The target is a bacterial OmdA domain-containing protein: MTENALVLADVAAWRAWLAEHHDTARDVWLMIAKKNSRAATVTLDEALDEALCHGWIDSHRRAYDGDYYLQRYSPRTRRSPWSRINVAKAEALTSAGRMRPAGRAAVESAKTDGRWPT

The starting binder is a nanobody, numbered sequentially along its chain: EVQLVESGGGLVQPGGSLRLSCAASGFTFSYYLTSWVRQAPGKGLEWIGRILGGGSADYNPSLKSLVTISRDNSKNTLYLQMNSLRAEDTATYYCATLLVITITEGLREYWGQGTTVTVSS

Here is the predicted structure of the unmutated complex.
């Protein structure tokens, strides 16, 4: 099984990748620069926020080397739970006008199915 | 099939200016950071700076006042603008990027062949 990975320079690159692939890709691993590394990539916080905007979510994390770690992202499914932290993030992103149609659809699906806390 | 090709080098007088180009092909240019590095004759590599996909750049502090890095993603081209050139800026100038295809293959560095700048009266 081949595990595809990307080393994306910034959040603009990740946003562009999601815009093109969010509805066809099964998953992707991002190489993310560690906090004290000289390497530059999209940050973990930026990556999660943008993923939520497109109806994607993070999952497994894996070590790589002294400068990078790997973080997996994939589309939310109808069984994907919503943590209180991610609810708060999605509400903030909606208020900021950042949620994309696929992200809004994921929120509405969760509200309909009773997976959206409160 | 990843290729980076520098151009625009040549002879320039002290105090002059020069713009170098790096043409990229074989990968999605806008996704990846790209860098300029130089090597003066008989010296080690000196990092000049890097630019992210969205256009934000970081520079070697000792060179920041002399150089500007930019990119045009629609043309797959990276630029280095150099001003107030001095004899010590004589070097071969390279562009470089870092890519990964699969986790197993890991990170790979890709470099151009370089373009030579000579600063001399």
């Amino acid at each position: 099984m081949t595990e595809n990975a990307l080393v994306l320079a910034d959040v603009a690159a990740w946003r562009a990748w999601l815009a093109e692939h969010h509805d066809t890709a099964r998953d992707v691993w991002l190489m993310i620069a560690k906090k004290n590394s000289r390497a530059a990539t999209v940050t973990l916080d930026e990556a999660l926020d943008e993923a939520l905007c497109h109806g994607w979510i993070d999952s497994h994390r894996r070590a790589y080397d002294g400068d990078y770690y790997l973080q997996r992202y994939s589309p939310r499914t109808r069984r994907s739970p919503w943590s209180r932290i991610n609810v708060a993030k999605a509400e903030a992103l909606t208020s900021a006008g950042r949620m994309r149609p696929a992200g809004r659809a994921a929120v509405e699906s969760a509200k309909t199915d009773g997976r959206w806390p409160t | 099939e990843v290729q980076l090709v520098e151009s625009g080098g040549g002879l320039v007088q002290p105090g002059g200016s020069l713009r170098l180009s790096c043409a990229a092909s074989g990968f999605t240019f806008s996704y990846y950071l790209t860098s300029w590095v130089r090597q003066a004759p008989g010296k080690g590599l000196e990092w000049i700076g890097r630019i992210l996909g969205g256009g934000s750049a970081d520079y070697n502090p000792s060179l920041k006042s002399l150089v500007t890095i930019s990119r045009d993603n629609s043309k797959n081209t990276l630029y280095l603008q150099m001003n107030s050139l001095r004899a010590e800026d004589t070097a071969t100038y390279y562009c470089a990027t870092l890519l990964v295809i699969t986790i197993t293959e890991g990170l790979r560095e890709y470099w151009g062949q370089g373009t030579t700048v000579t600063v001399s009266s």

The site follows the target's N-terminal strand and adjoining loops (E3 to D10), with a helix (A12 to H21) and nearby strand residues W29, M31, Y64 and Y68. The nanobody meets it through its three binding loops, CDR1 to CDR3. All structures and binding effects here are computed rather than measured.

## Candidate 1

Predicted affinity following V to W at position 100 turns out far lower. In CDR3, V100 nestles against target A5, L6, V7 and M31, whereas the variant has no reliable pose. The indole is probably too large for this spot.

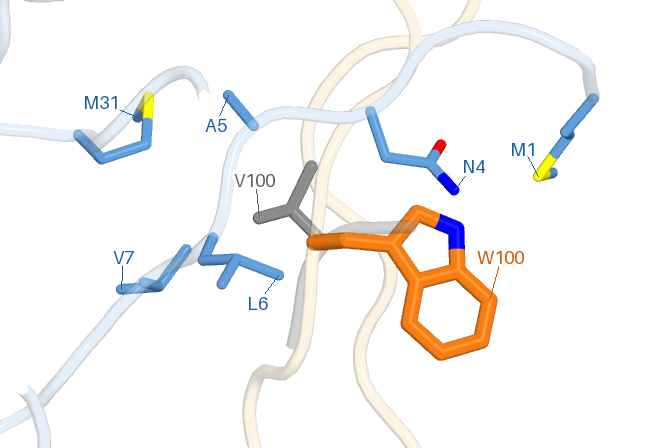
V to W at position 100 near target A5, L6, V7 and M31, with the old side chain gray, the new orange and target residues blue. Here and below, any dashes link polar atoms that lie close in one sampled model; the text goes by what most predictions agree on, which may be fewer bonds.

## Candidate 2

With G to S at position 53 and L to M at position 99, modelled binding seems stronger. In CDR2, S53 keeps the backbone hydrogen bond to target D10 and adds packing on target A13. Position 99 only grazes target V7 either way.

Elsewhere, binder Y31 trades contact with target A13 for a hydrogen bond to E20, while L52 loses target A9 and I101 loses its backbone bond to target A5. The new helix contacts may explain the gain, though neither mutation is isolated. This becomes the current lead.

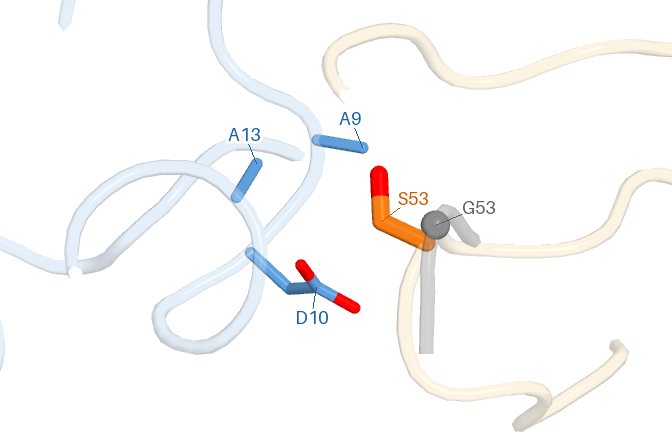
G to S at position 53, beside target A9, D10 and A13.

## Candidate 3

L to A at position 107 can be called a heavy loss for predicted binding. This CDR3 leucine lies against target V7, M31, Y64 and Y68, and the variant cannot be placed confidently. A methyl group presumably covers too little of this hydrophobic patch.

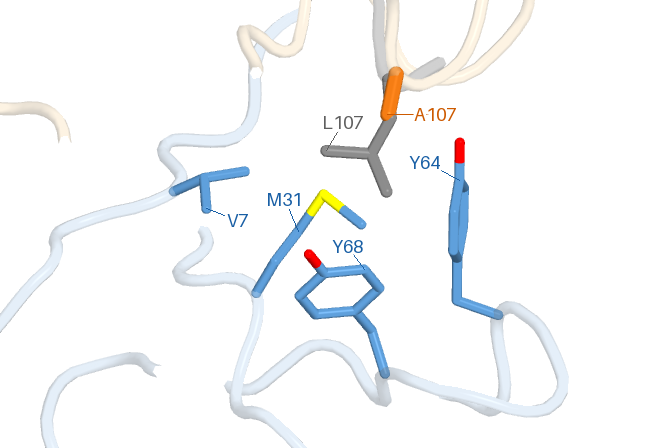
L to A at position 107, with target V7, M31, Y64 and Y68.

## Candidate 4

Introducing Y to A at position 32 and R to M at position 50 sharply lowers predicted affinity, leaving no dependable pose. Y32 rests on target V7, and R50 hydrogen-bonds to the backbone of target R38. Alanine lacks the ring and methionine the donor group, so either could be responsible.

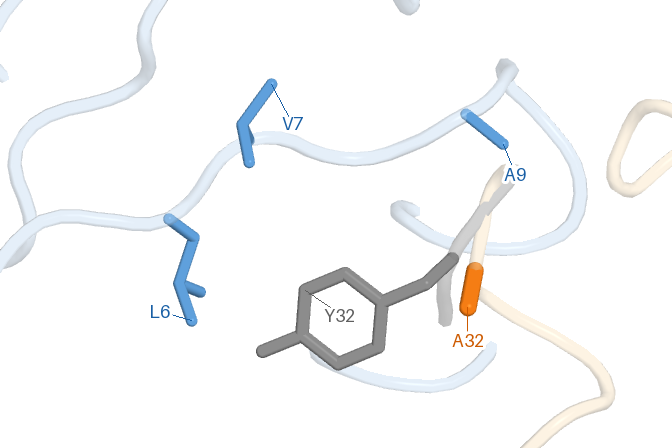
Y to A at position 32, laid onto the earlier pose near target L6, V7 and A9.

## Candidate 5

With Y to K at position 31, affinity is estimated to be far below the current lead's. In CDR1, Y31 contacts target L8, A16 and W17, pairs its backbone with A9 and hydrogen-bonds to E20. Lysine could in principle pair with that glutamate, yet no settled pose emerges, suggesting that charge cannot replace the ring.

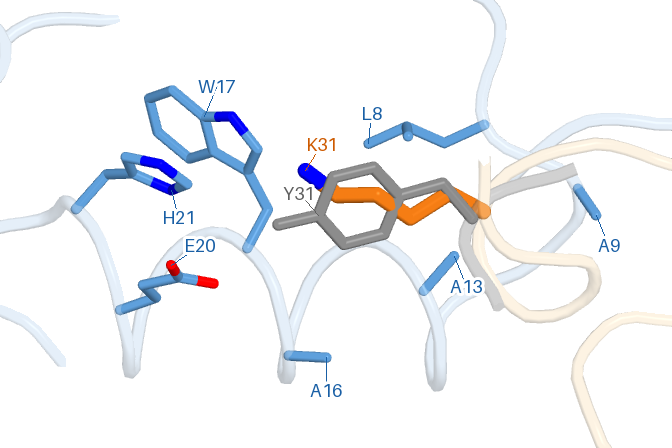
Y to K at position 31, laid onto the earlier pose near target L8, W17 and E20.

## Candidate 6

Y to F at position 31 gives what is expected to be a much poorer binder. Phenylalanine keeps the packing and backbone bond, and even adds target A13, but the bond to target E20 disappears. Since only the hydroxyl is removed, that group appears important to the current lead.

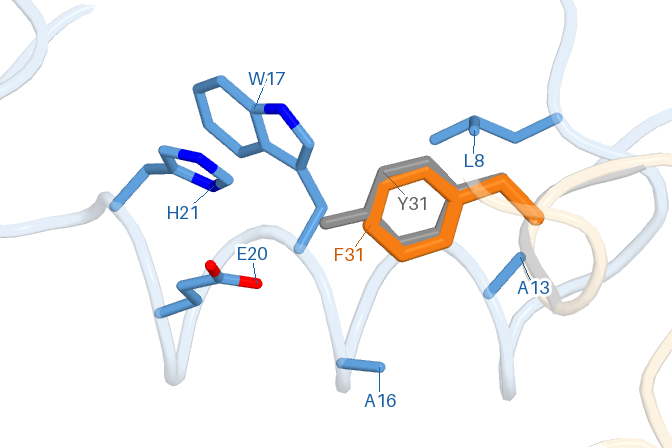
Y to F at position 31, with target L8, W17 and E20.

## Candidate 7

After L to H at position 52 and I to P at position 103, computed affinity turns out far lower, with no trustworthy pose. L52 touches target D10, while I103 contacts target E3, W29 and L70 and shares a backbone hydrogen bond with E3. Proline's rigid backbone and missing amide hydrogen could disrupt that pairing, although histidine may also contribute.

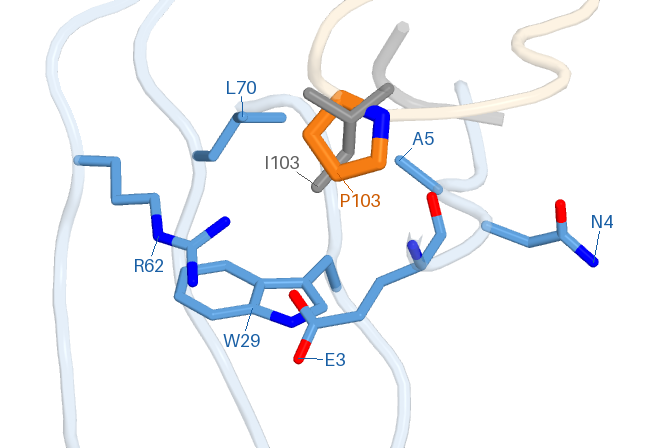
I to P at position 103, near target E3, W29 and L70.

## Candidate 8

With R to G at position 50 and S to G at position 53, predicted binding seems much weaker and the pose is uncertain. The side chains reaching target R38 and A13 are both gone. Because the starting design docks with G53, suspicion falls mainly on losing the arginine.

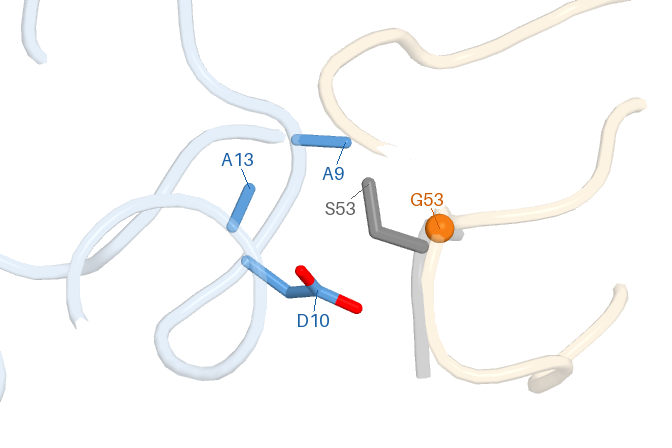
S to G at position 53, beside target A9, D10 and A13.

## Candidate 9

Y to I at position 31 with S to V at position 53 counts as a large predicted setback, and no clear pose remains. Isoleucine cannot hydrogen-bond to target E20 as tyrosine does, and valine may crowd the turn beside target D10 and A13.

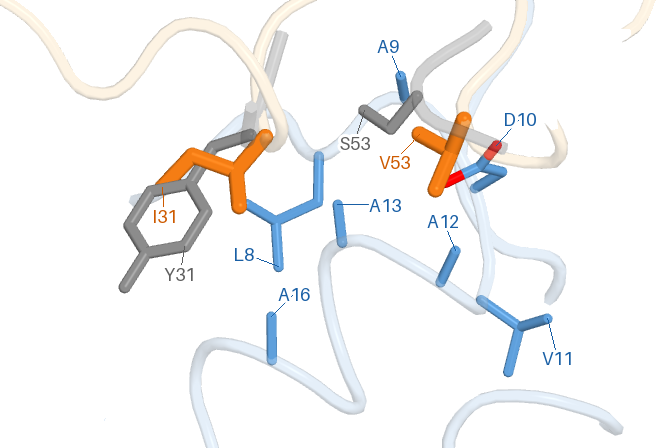
Y to I at position 31 and S to V at position 53, laid onto the earlier pose near target L8, D10 and A13.

## Candidate 10

Introducing L to T at position 33 and L to F at position 52 greatly lowers modelled affinity. These leucines touch target A9 and D10 respectively, and the variant's placement is unresolved. Threonine may offer too little nonpolar surface, or phenylalanine too much bulk.

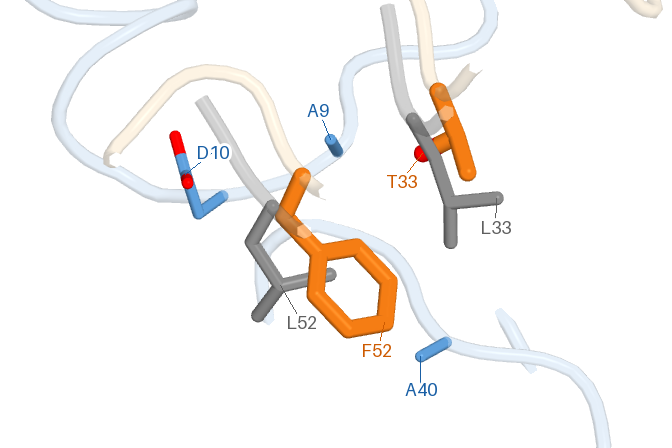
L to T at position 33 and L to F at position 52, near target A9, D10 and A40.

## Candidate 11

For Y to R at position 31 with R to K at position 50, estimated affinity is far below the current lead's, with no convincing pose. Arginine probably fits poorly where the ring meets target L8 and W17, and the shorter lysine may miss the backbone of target R38.

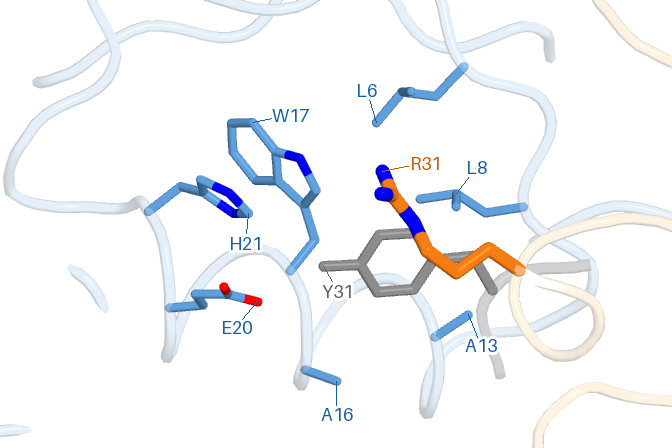
Y to R at position 31, with target L8, W17 and E20.

## Candidate 12

S to I at position 30 with Y to N at position 31 is predicted to make a much poorer binder, without a defined pose. S30 only brushes target A13, so the likelier cause is that asparagine cannot span tyrosine's contacts from target L8 to E20.

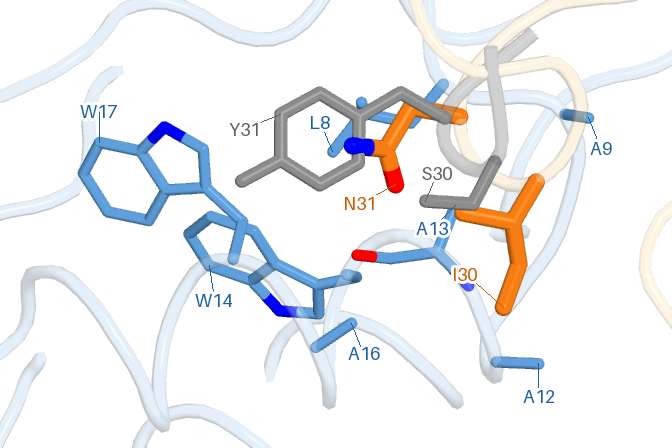
S to I at position 30 and Y to N at position 31, laid onto the earlier pose near target L8, A13 and W17.

## Candidate 13

Following S to R at position 30 and S to G at position 53, predicted affinity turns out about unchanged. R30 gains a salt bridge to target E20, while G53 keeps the backbone bond to target D10 but gives up A13. Gain and loss may cancel, and the current lead stays.

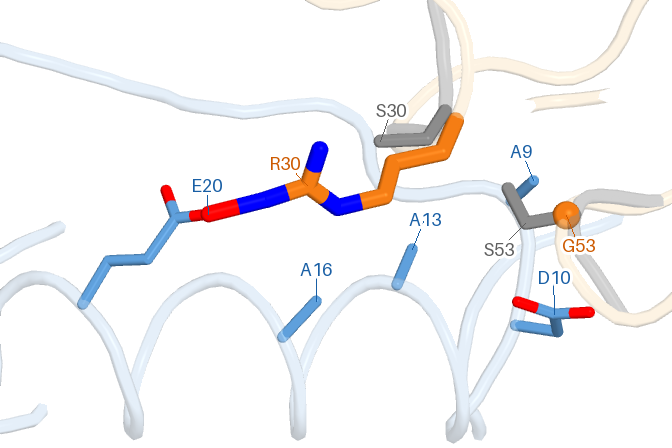
S to R at position 30 and S to G at position 53, with target D10, A13 and E20.

## Candidate 14

With Y to T at position 31 and T to Y at position 102, computed binding seems far weaker, and no pose is secure. T31 is probably too short to reach target E20, while Y102 puts a large ring where threonine touches target T2. Their effects cannot be separated.

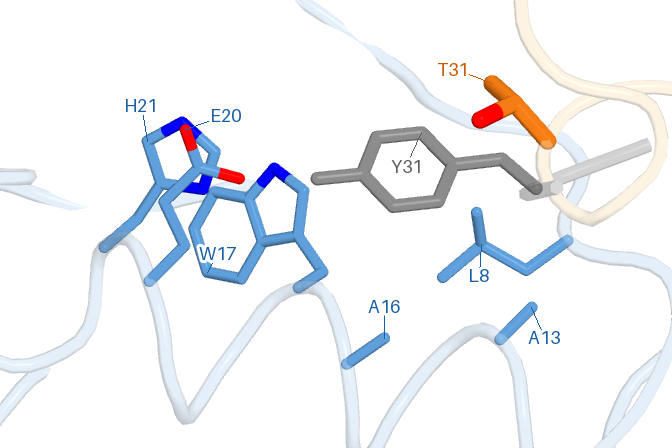
Y to T at position 31, laid onto the earlier pose near target L8, W17 and E20.

## Candidate 15

L to Y at position 98 with I to F at position 103 rates as a major loss in predicted binding. L98 skims target V7 and Y68, and I103 fits against target E3, W29 and L70. The variant has no reliable placement, perhaps because two added rings overfill the space around CDR3.

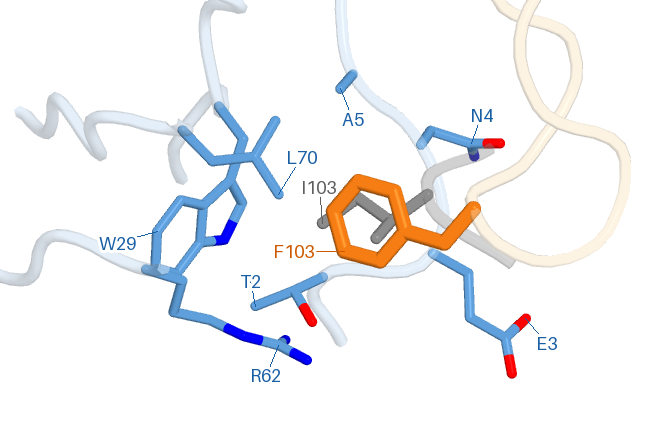
I to F at position 103, near target E3, W29 and L70.

## Candidate 16

Introducing S to T at position 56 and I to V at position 101 raises predicted affinity, and both are carried forward. Neither new residue touches the target steadily, and I101 only grazes target N4 and A5 beforehand. Binder I103 gains target A5, while L107 loses its packing and hydrogen bond with target Y64. These contacts do not readily explain the improvement.

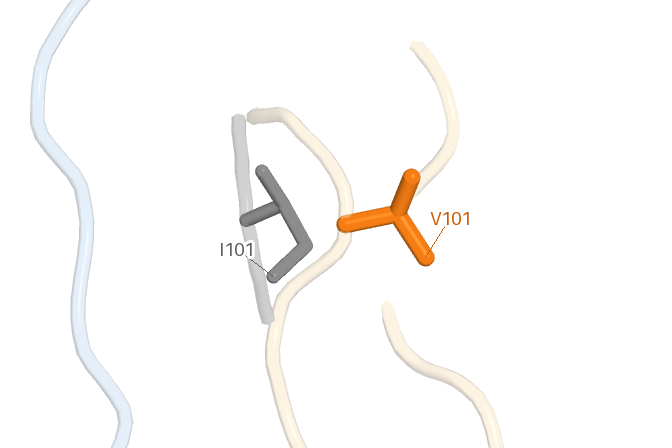
I to V at position 101, with no target residue near enough to draw.

## Candidate 17

With Y to V at position 32 and V to L at position 100, affinity is estimated to be far lower than the current lead's. V32 loses target V7 and merely grazes A9, while L100 keeps target A5, V7 and M31 but loses L6. Binder I103 shifts from target E3 to Y64, Y31 leaves target A16, and R50 releases target R38. Shrinking one side chain while enlarging another seems to unsettle all three loops.

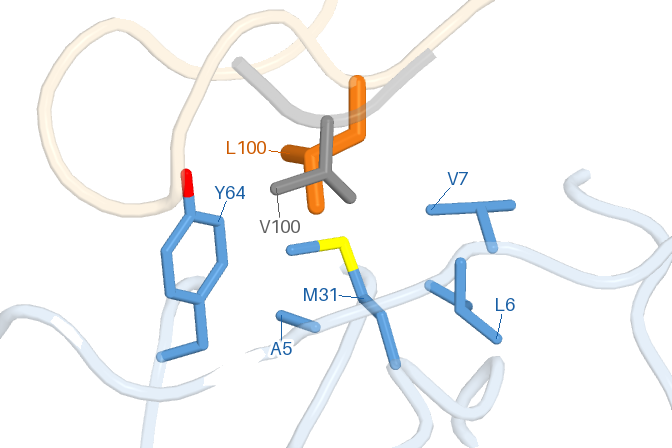
V to L at position 100, with target A5, L6, V7 and M31.

## Candidate 18

G to R at position 54 with L to F at position 107 is expected to bind much more weakly, and yields no firm pose. Arginine may distort the turn whose backbone bonds to target D10, or phenylalanine may not fit leucine's place against target V7, M31 and Y68.

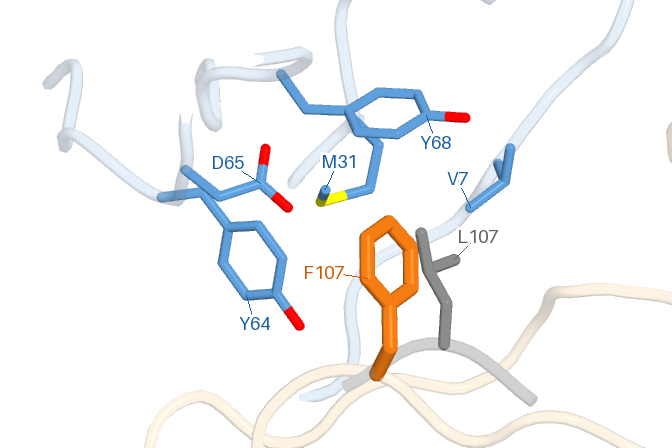
L to F at position 107, near target V7, M31, Y64 and Y68.

## Candidate 19

Predicted affinity following L to K at position 52 turns out higher, making this the current lead. Both residues lie against target D10, but a positive side chain plausibly suits that acidic neighbour better, although no salt bridge is seen. Binder Y31 and L33 pick up target A13 and A9 respectively, L107 recovers its backbone bond to target Y64, and I103 loses target L70.

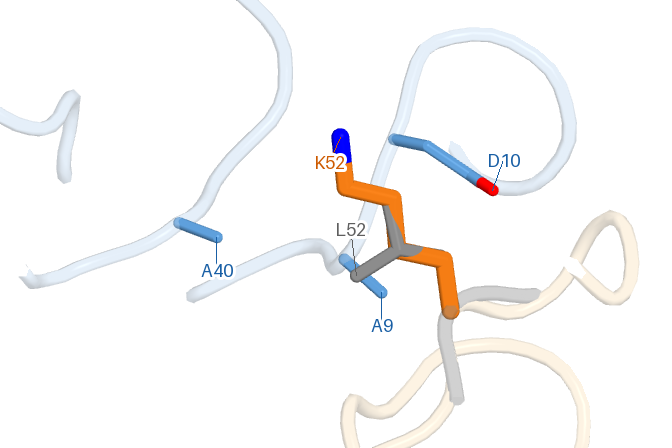
L to K at position 52, beside target A9, D10 and A40.

## What the target wants

The best design is candidate 19, predicted to bind far better than the start and carrying K52, S53, T56, M99 and V101: EVQLVESGGGLVQPGGSLRLSCAASGFTFSYYLTSWVRQAPGKGLEWIGRIKSGGTADYNPSLKSLVTISRDNSKNTLYLQMNSLRAEDTATYYCATLMVVTITEGLREYWGQGTTVTVSS

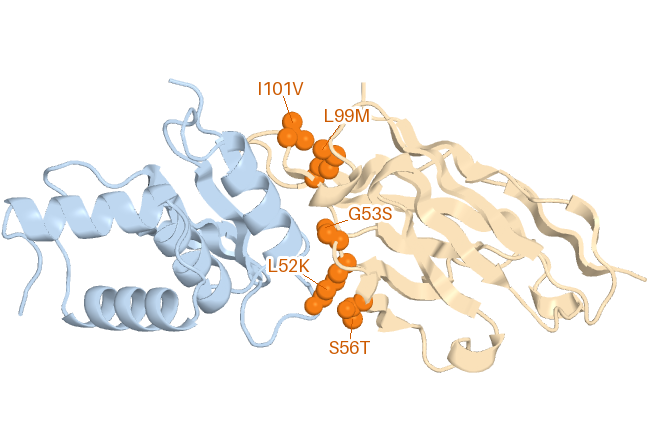
The final complex, with the target pale blue, the binder pale orange and mutated side chains as orange spheres.

In CDR1, the predictions favor tyrosine at position 31, with its ring against target L8 and W17 and its hydroxyl available to E20. In CDR2, they favor lysine at 52 and small residues at 53 and 54, whose backbones bond to target D10. In CDR3, they favor medium aliphatic side chains: V100 and L107 around target V7 and M31, and I103 against target W29.

The clearest things to avoid are replacing Y31, putting a large ring at 100 and truncating L107. Keeping Y32, R50, I103 and G54 also looks prudent, although that evidence comes only from paired mutations.